# Side-chain swaps in a minibinder against myohemerythrin-1

The target is myohemerythrin-1 from Phascolopsis gouldii.

Target sequence: PFDIPEPYVWDESFRVFYDNLDDEHKGLFKGVFNCAADMSSAGNLKHLIDVTTTHFRNEEAMMDAAKYENVVPHKQMHKDFLAKLGGLKAPLDQGTIDYAKDWLVQHIKTTDFKYKGKL

Starting binder: SRLSRAEMEAKLNAMSDEEFMDFMEAQAASPEENAFMRMFAASMADAMRSGKLSAKERRATRNLARDTFLDYHYP

The two are predicted to dock like this:
Amino acid sequence: PFDIPEPYVWDESFRVFYDNLDDEHKGLFKGVFNCAADMSSAGNLKHLIDVTTTHFRNEEAMMDAAKYENVVPHKQMHKDFLAKLGGLKAPLDQGTIDYAKDWLVQHIKTTDFKYKGKL
Amino acid sequence: SRLSRAEMEAKLNAMSDEEFMDFMEAQAASPEENAFMRMFAASMADAMRSGKLSAKERRATRNLARDTFLDYHYP
Repeated sequence: PFDIPEPYVWDESFRVFYDNLDDEHKGLFKGVFNCAADMSSAGNLKHLIDVTTTHFRNEEAMMDAAKYENVVPHKQMHKDFLAKLGGLKAPLDQGTIDYAKDWLVQHIKTTDFKYKGKL
Repeated sequence: SRLSRAEMEAKLNAMSDEEFMDFMEAQAASPEENAFMRMFAASMADAMRSGKLSAKERRATRNLARDTFLDYHYP
């Protein structure tokens, strides 16, 4: 497994080299960070769900446009994670925060990295 | 008995599709496996068993599952 950054902030090791996607990834790290900083905030949770939904739509649109070979399984991972997020209710517990932190790191470095140079 | 990345890849490539789906489901059910990998493995097995994928899409799903498993366990 890849290391979880502390503090939980995007760094260059996460770069996928598509500026819009890298910027959106920074926003996801910030969204998770903010939920961790105030686990009772339904507003922070809603924001995280919203930016994640938008990011997945944008990323998937780029995959579709490129006819990326792994688009179908990649979309499945996105769908399942959004279903997990959509089932959450504030206040969040630490196990949920740790899960979200881990998921984003592992997804970017294992699955997103597969599309580098191919979109 | 820890296989190298190359040995693990060869093992995964040698499986039938049924063996591969069983392997993913075993990861999804393992209490010793990380929650990311459990969710990922369940997602890939479910997609492959769905009957909704073309042959090409099923192969891509298997290849992504293999590569993600390898990258996760051999970072």

Nothing here has been tested at the bench; all structures and effects on binding are computed predictions.

## The loop by target Asp102

The first step is N34Y, and this swap is predicted to hurt binding. The binder's Asn34 sits in a loop and hydrogen-bonds to target Asp102, whereas tyrosine loses that bond and only grazes target Pro1. A bulky ring with so little to rest against may suit this loop poorly.

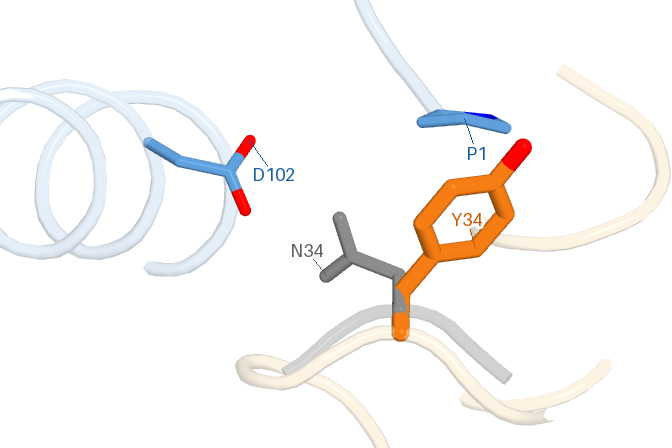
N34Y with target Pro1 and Asp102, showing the old side chain in gray, the new one in orange and target residues in blue. Only one of the repeated predictions is pictured each time, with dashes for its possible hydrogen bonds; a bond that most other predictions lack is treated as absent in the text.

Next is N34E/A35M, and the computed verdict is an equivalent binder. Glu34 has no lasting partner on the target, while Met35, on helix 3, leans on target Tyr99 as alanine did. The bond to target Asp102 looks dispensable, although one swap could be masking the other. The starting design remains the parent sequence, the best so far and the base for each new step.

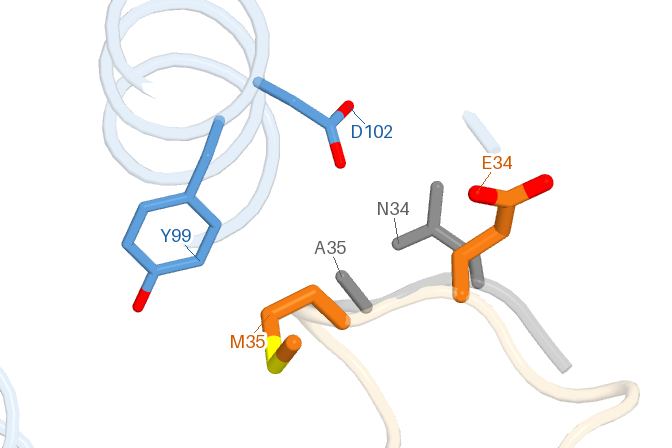
N34E/A35M with target Tyr99 and Asp102.

## Helix 4 along target Thr110

The model suggests that T68Q leaves affinity far lower than before. The binder's Thr68 rests against target Thr110, and glutamine hydrogen-bonds to both that residue and target Thr111, which looks attractive on paper. However, the binder's terminal Pro75 comes off target Pro1 and Phe2. Fitting in the longer side chain may shift the end of the binder.

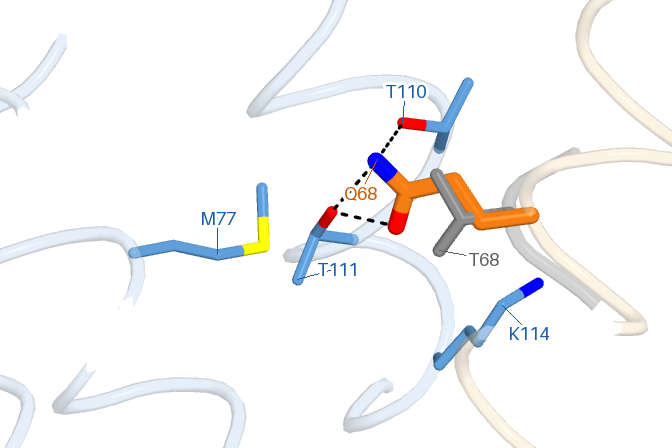
T68Q among target Met77, Thr110, Thr111 and Lys114.

With N13D/L64Y/T68P, a great deal of predicted affinity is lost. Binder position 13, on helix 1, has no steady contact either way. Tyr64 keeps leucine's target partners, Asn70, Pro73 and Thr111, and adds Lys114 and a hydrogen bond to His74. Pro68 also touches more of the target, but binder Asp71 loses its salt bridge to target Lys114, which pairs with binder Asp67 instead. Proline lacks the backbone NH that a helix relies on, so it is the natural suspect, though this step cannot separate the swaps.

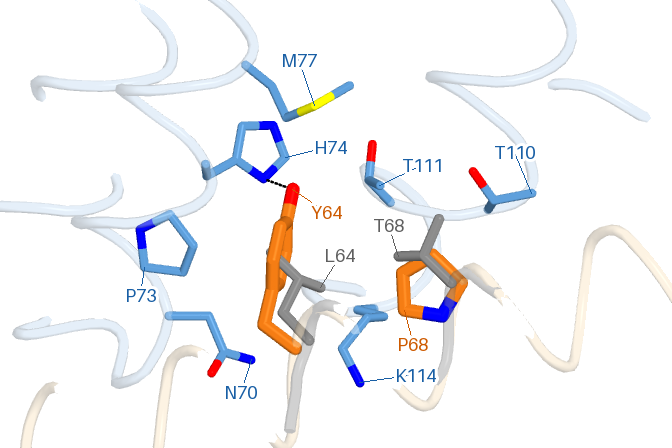
L64Y and T68P with target Asn70, Pro73, His74, Thr110, Thr111 and Lys114.

## The loops and the face of helix 3

The N34S variant is expected to bind slightly more strongly than the parent sequence. Serine gives up the hydrogen bond to target Asp102 and makes no steady contact in its place, so the contacts don't explain the gain. A small polar residue may simply sit more easily in this loop. Ser34 is carried forward.

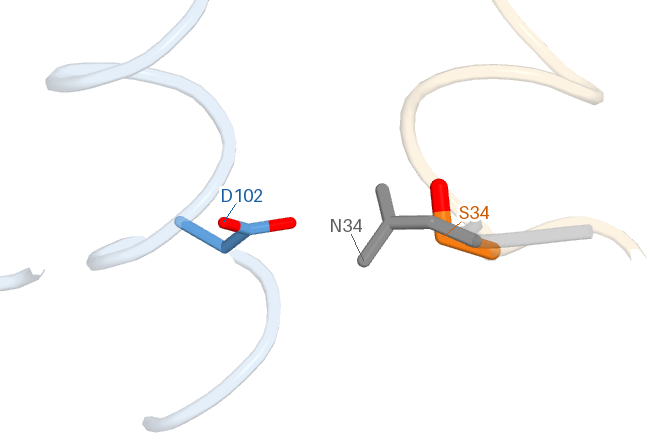
N34S beside target Asp102.

The D46K/P75N change helps predicted binding slightly. On helix 3, Asp46 had no regular partner, whereas lysine lies against target Gln76 and forms a salt bridge with target Asp80. At the binder's tail, Asn75 keeps proline's contact with target Pro1 and Phe2 and adds a hydrogen bond to the Pro1 backbone. Either the complementary charge or the new bond could be responsible, and both swaps join the parent sequence.

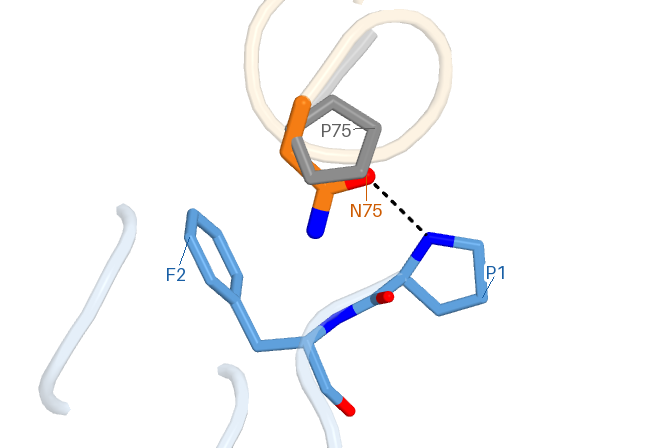
P75N with target Pro1 and Phe2.

For M44S, the modelled verdict is an impaired binder. The binder's Met44 reaches from helix 3 to target Pro73 and Met77, and serine holds on to neither. Its helix neighbours Met39, Ser43 and Lys46 also shed contacts. The likely cost is leaving a nonpolar patch of the target less well covered.

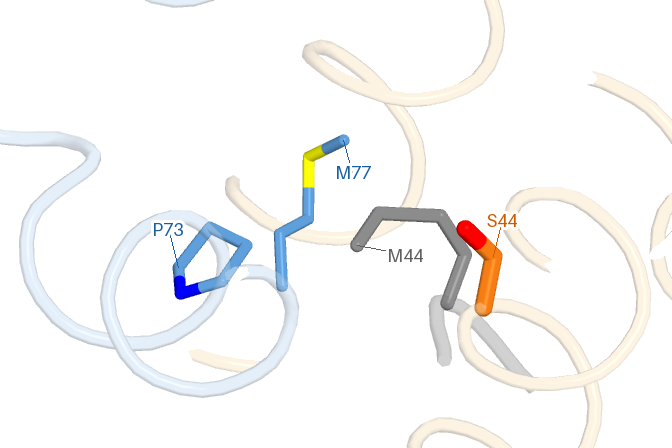
M44S opposite target Pro73 and Met77.

According to the model, E33F/A47L/N75Q leaves affinity about where it was. Binder loop position 33 engages nothing steadily, before or after. On helix 3, Leu47 extends alanine's contact with target Gln76 to Val72 and Pro73, and at the tail Gln75 bonds to the backbone of target Phe2 as well as Pro1. Those additions may be offset as binder Ser43 and Met44 leave target Met77. None of these swaps is kept at this step.

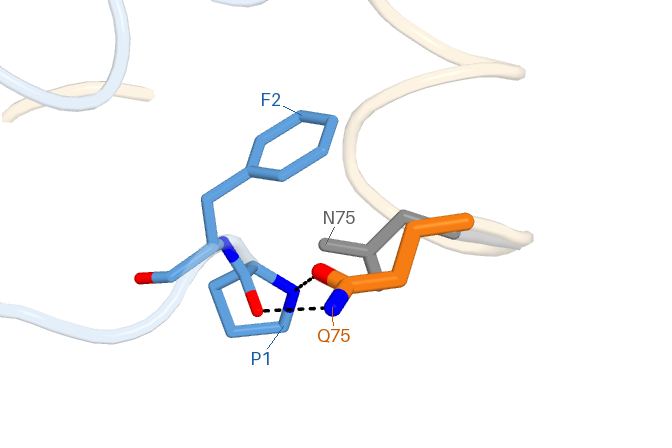
N75Q with target Pro1 and Phe2.

With M39N, predicted affinity is neither gained nor lost. The binder's Met39, on helix 3, lies across target Asp80, Lys84 and Tyr99. Asparagine reaches only Tyr99 but hydrogen-bonds to it, which may make up for the smaller footprint. The parent sequence keeps methionine.

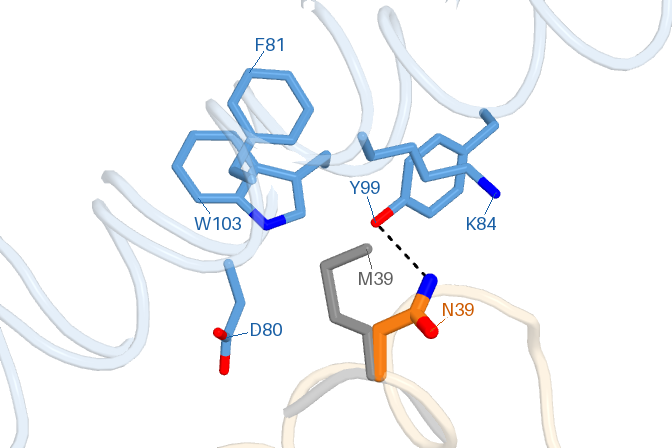
M39N among target Asp80, Phe81, Lys84, Tyr99 and Trp103.

## The surface around target Trp103

The F36Q variant is predicted to bind less strongly than the parent sequence. Phe36, early in the binder's helix 3, nestles among target Met77, Trp103, Gln106 and His107. Glutamine keeps only Trp103 from that group, turning to target Asp102 and hydrogen-bonding to the backbone of target Tyr99. A flexible amide is probably a poor substitute for a flat, nonpolar ring among aromatic and sulfur-containing neighbours.

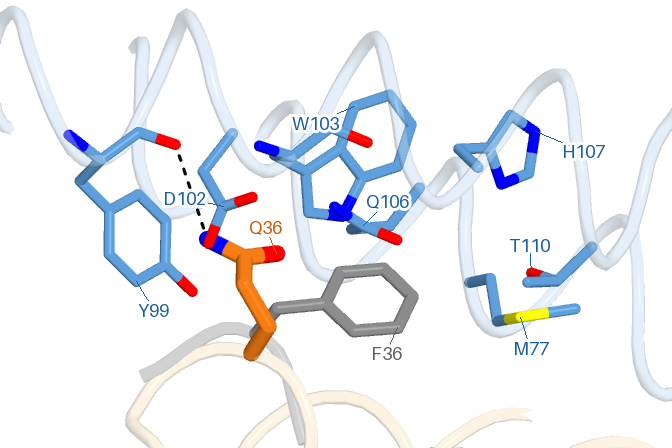
F36Q with target Met77, Tyr99, Asp102, Trp103, Gln106 and His107.

The F36Q/N75W change hurts modelled binding badly. Gln36 behaves much as it did alone, while Trp75 loses asparagine's backbone hydrogen bond and its hold on target Phe2, merely brushing target Pro1. Since the drop exceeds that of F36Q alone, tryptophan seems to add a penalty in this background, perhaps because it is too large to settle against the target's N-terminus.

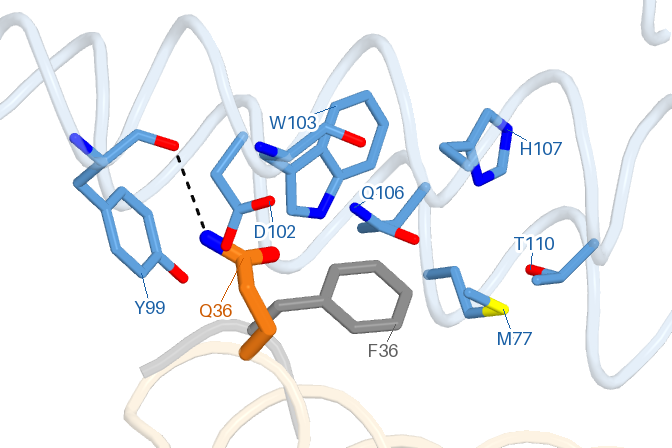
F36Q in the F36Q/N75W variant, with target Met77, Tyr99, Asp102, Trp103 and His107.

F36I/S43H/N75S comes out of the calculation as a weaker binder. Ile36 stays on target Trp103 and Gln106 but trades Met77 and His107 for Tyr99 and Asp102. His43 preserves serine's hydrogen bond to target Asp80 while losing target Gln76 and Met77, and Ser75 still bonds to the target's N-terminal backbone. The result fits a preference for a ring at binder position 36, but the other swaps may share the blame.

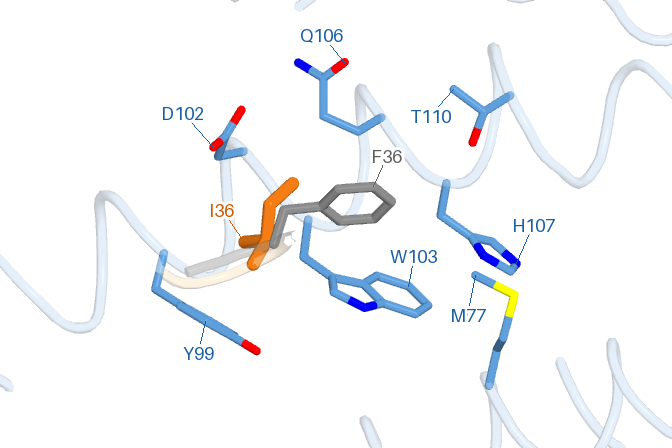
F36I with target Met77, Tyr99, Asp102, Trp103, Gln106 and His107.

## Target Asp80, Met77 and the N-terminus

The model puts affinity slightly lower after K46N. Asparagine is shorter and uncharged, so it gives up lysine's salt bridge to target Asp80 and its contact with target Gln76, and hardly reaches Asp80 at all. Because this swap comes alone, it suggests that the binder's Lys46 makes a modest contribution of its own.

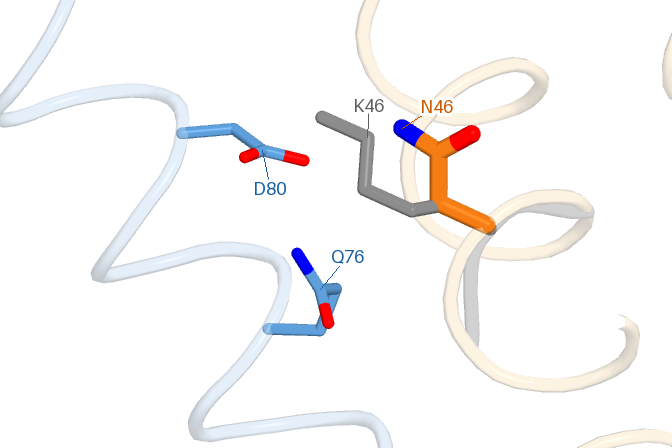
K46N with target Gln76 and Asp80.

N75Q by itself brings no clear gain or loss in computed affinity. Glutamine keeps the hydrogen bond to the backbone of target Pro1 and still touches target Phe2, though it no longer lies against Pro1. The tail apparently accommodates either length of amide, and Asn75 stays in the parent sequence.

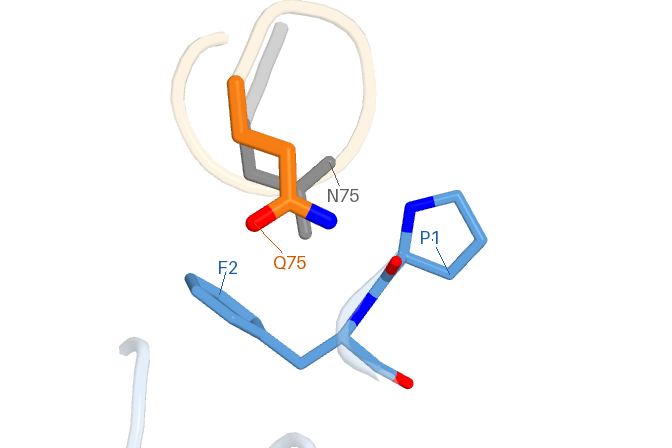
The single swap N75Q beside target Pro1 and Phe2.

The F40I variant is expected to bind a little more tightly than the parent sequence. Both side chains touch target Met77 from helix 3, so the differences lie nearby. Binder Met44 gains target Gln76, binder Ala60 gains target Pro73, and binder Leu64 reaches Met77 as binder Phe36 and Ser43 leave it. Removing the ring may let the helices settle a little differently. Ile40 is carried forward.

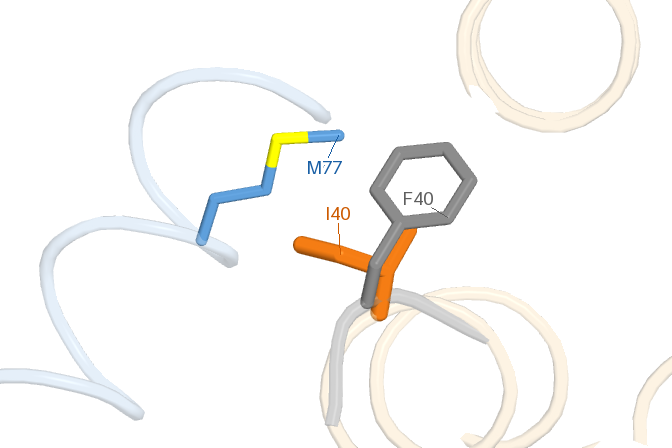
F40I against target Met77.

The S43D/A60M/N75I change is predicted to hurt binding. Asp43 replaces serine's hydrogen bond to target Asp80 with a negative charge close to that carboxylate. On helix 4, Met60 touches target Glu69 where alanine touched target Pro73. Ile75 remains on target Pro1 and Phe2 but loses the backbone hydrogen bond. Charge repulsion is a plausible cause, although it is not isolated here.

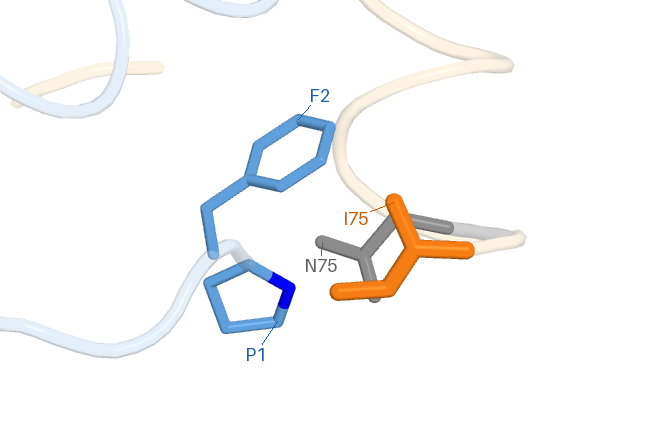
N75I with target Pro1 and Phe2.

## From target Gln106 across to Pro73

For Y72M, the predicted verdict is an equivalent binder. Tyr72, near the end of the binder's helix 4, rests on target Pro1 and Gln106. Methionine covers both and also target Thr110, while binder Met39 and Met44 slip off target Tyr99 and Pro73, respectively. The ring does not seem essential, but the parent sequence retains it.

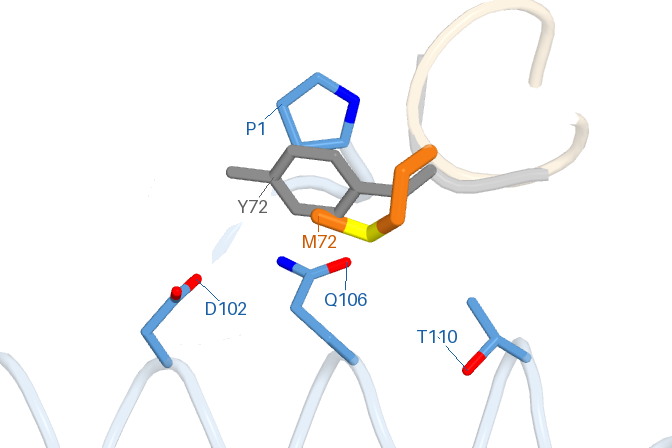
Y72M among target Pro1, Asp102, Gln106 and Thr110.

The model suggests that I40M/A47L/L64F leaves affinity slightly higher than before. Met40 stays on target Met77, and Leu47 covers target Val72, Pro73 and Gln76, where the parent's alanine had no lasting contact. Phe64 keeps leucine's target partners, Pro73, Met77, Thr111 and Lys114, and adds Asn70 and His74. Binder Phe36 also returns to target Met77, and binder Lys46 regains its salt bridge to target Asp80. Broader nonpolar coverage is a reasonable explanation, but no single swap can take the credit. All three are kept.

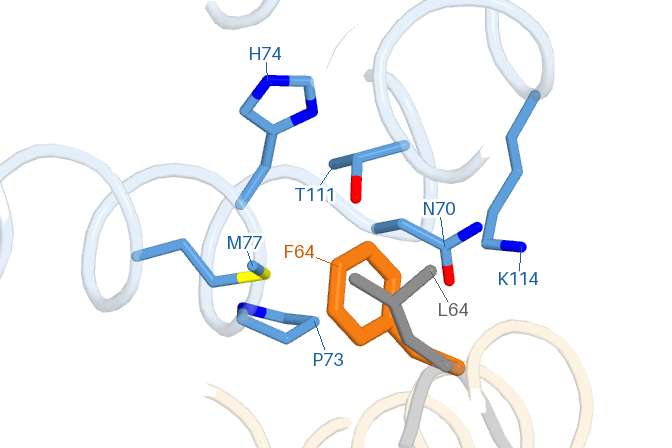
L64F among target Asn70, Pro73, His74, Met77, Thr111 and Lys114.

## The interface as a whole

That variant is the best of the series. It differs from the start by N34S/F40M/D46K/A47L/L64F/P75N, and although each accepted step is small, together they give far better predicted binding, with a confidently modelled interface.

Best sequence: SRLSRAEMEAKLNAMSDEEFMDFMEAQAASPEESAFMRMMAASMAKLMRSGKLSAKERRATRNFARDTFLDYHYN

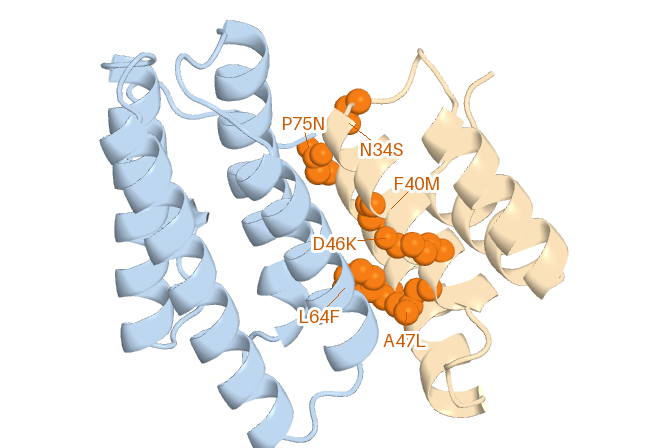
The final complex, with the target in pale blue, the binder in pale orange and the side chains that differ from the start as orange spheres.

The predictions favor a binder whose helices 3 and 4 cover target Pro73, Met77 and Trp103 with nonpolar side chains. Binder Phe36 and Met44 have the clearest support, since a polar replacement at either lowers predicted affinity. Isoleucine edges out phenylalanine at binder position 40, and Met40, Leu47 and Phe64 do well as a set.

Around that core, the favored binder offers Ser43 and Lys46 to target Asp80, Thr68 and Asp71 to target Lys114, and an amide at position 75 to the target's N-terminal backbone. Serine suits binder position 34, while positions 39 and 72 tolerate the alternatives tried.

The predictions argue against tyrosine at binder position 34, glutamine at 68 and probably tryptophan at 75. Proline at 68 and an acid at 43 are also suspect, though each appears only alongside other swaps. Above all, they give no reason to trade a well-seated side chain for an extra hydrogen bond, as Gln36 and Gln68 both gain such bonds while losing predicted affinity.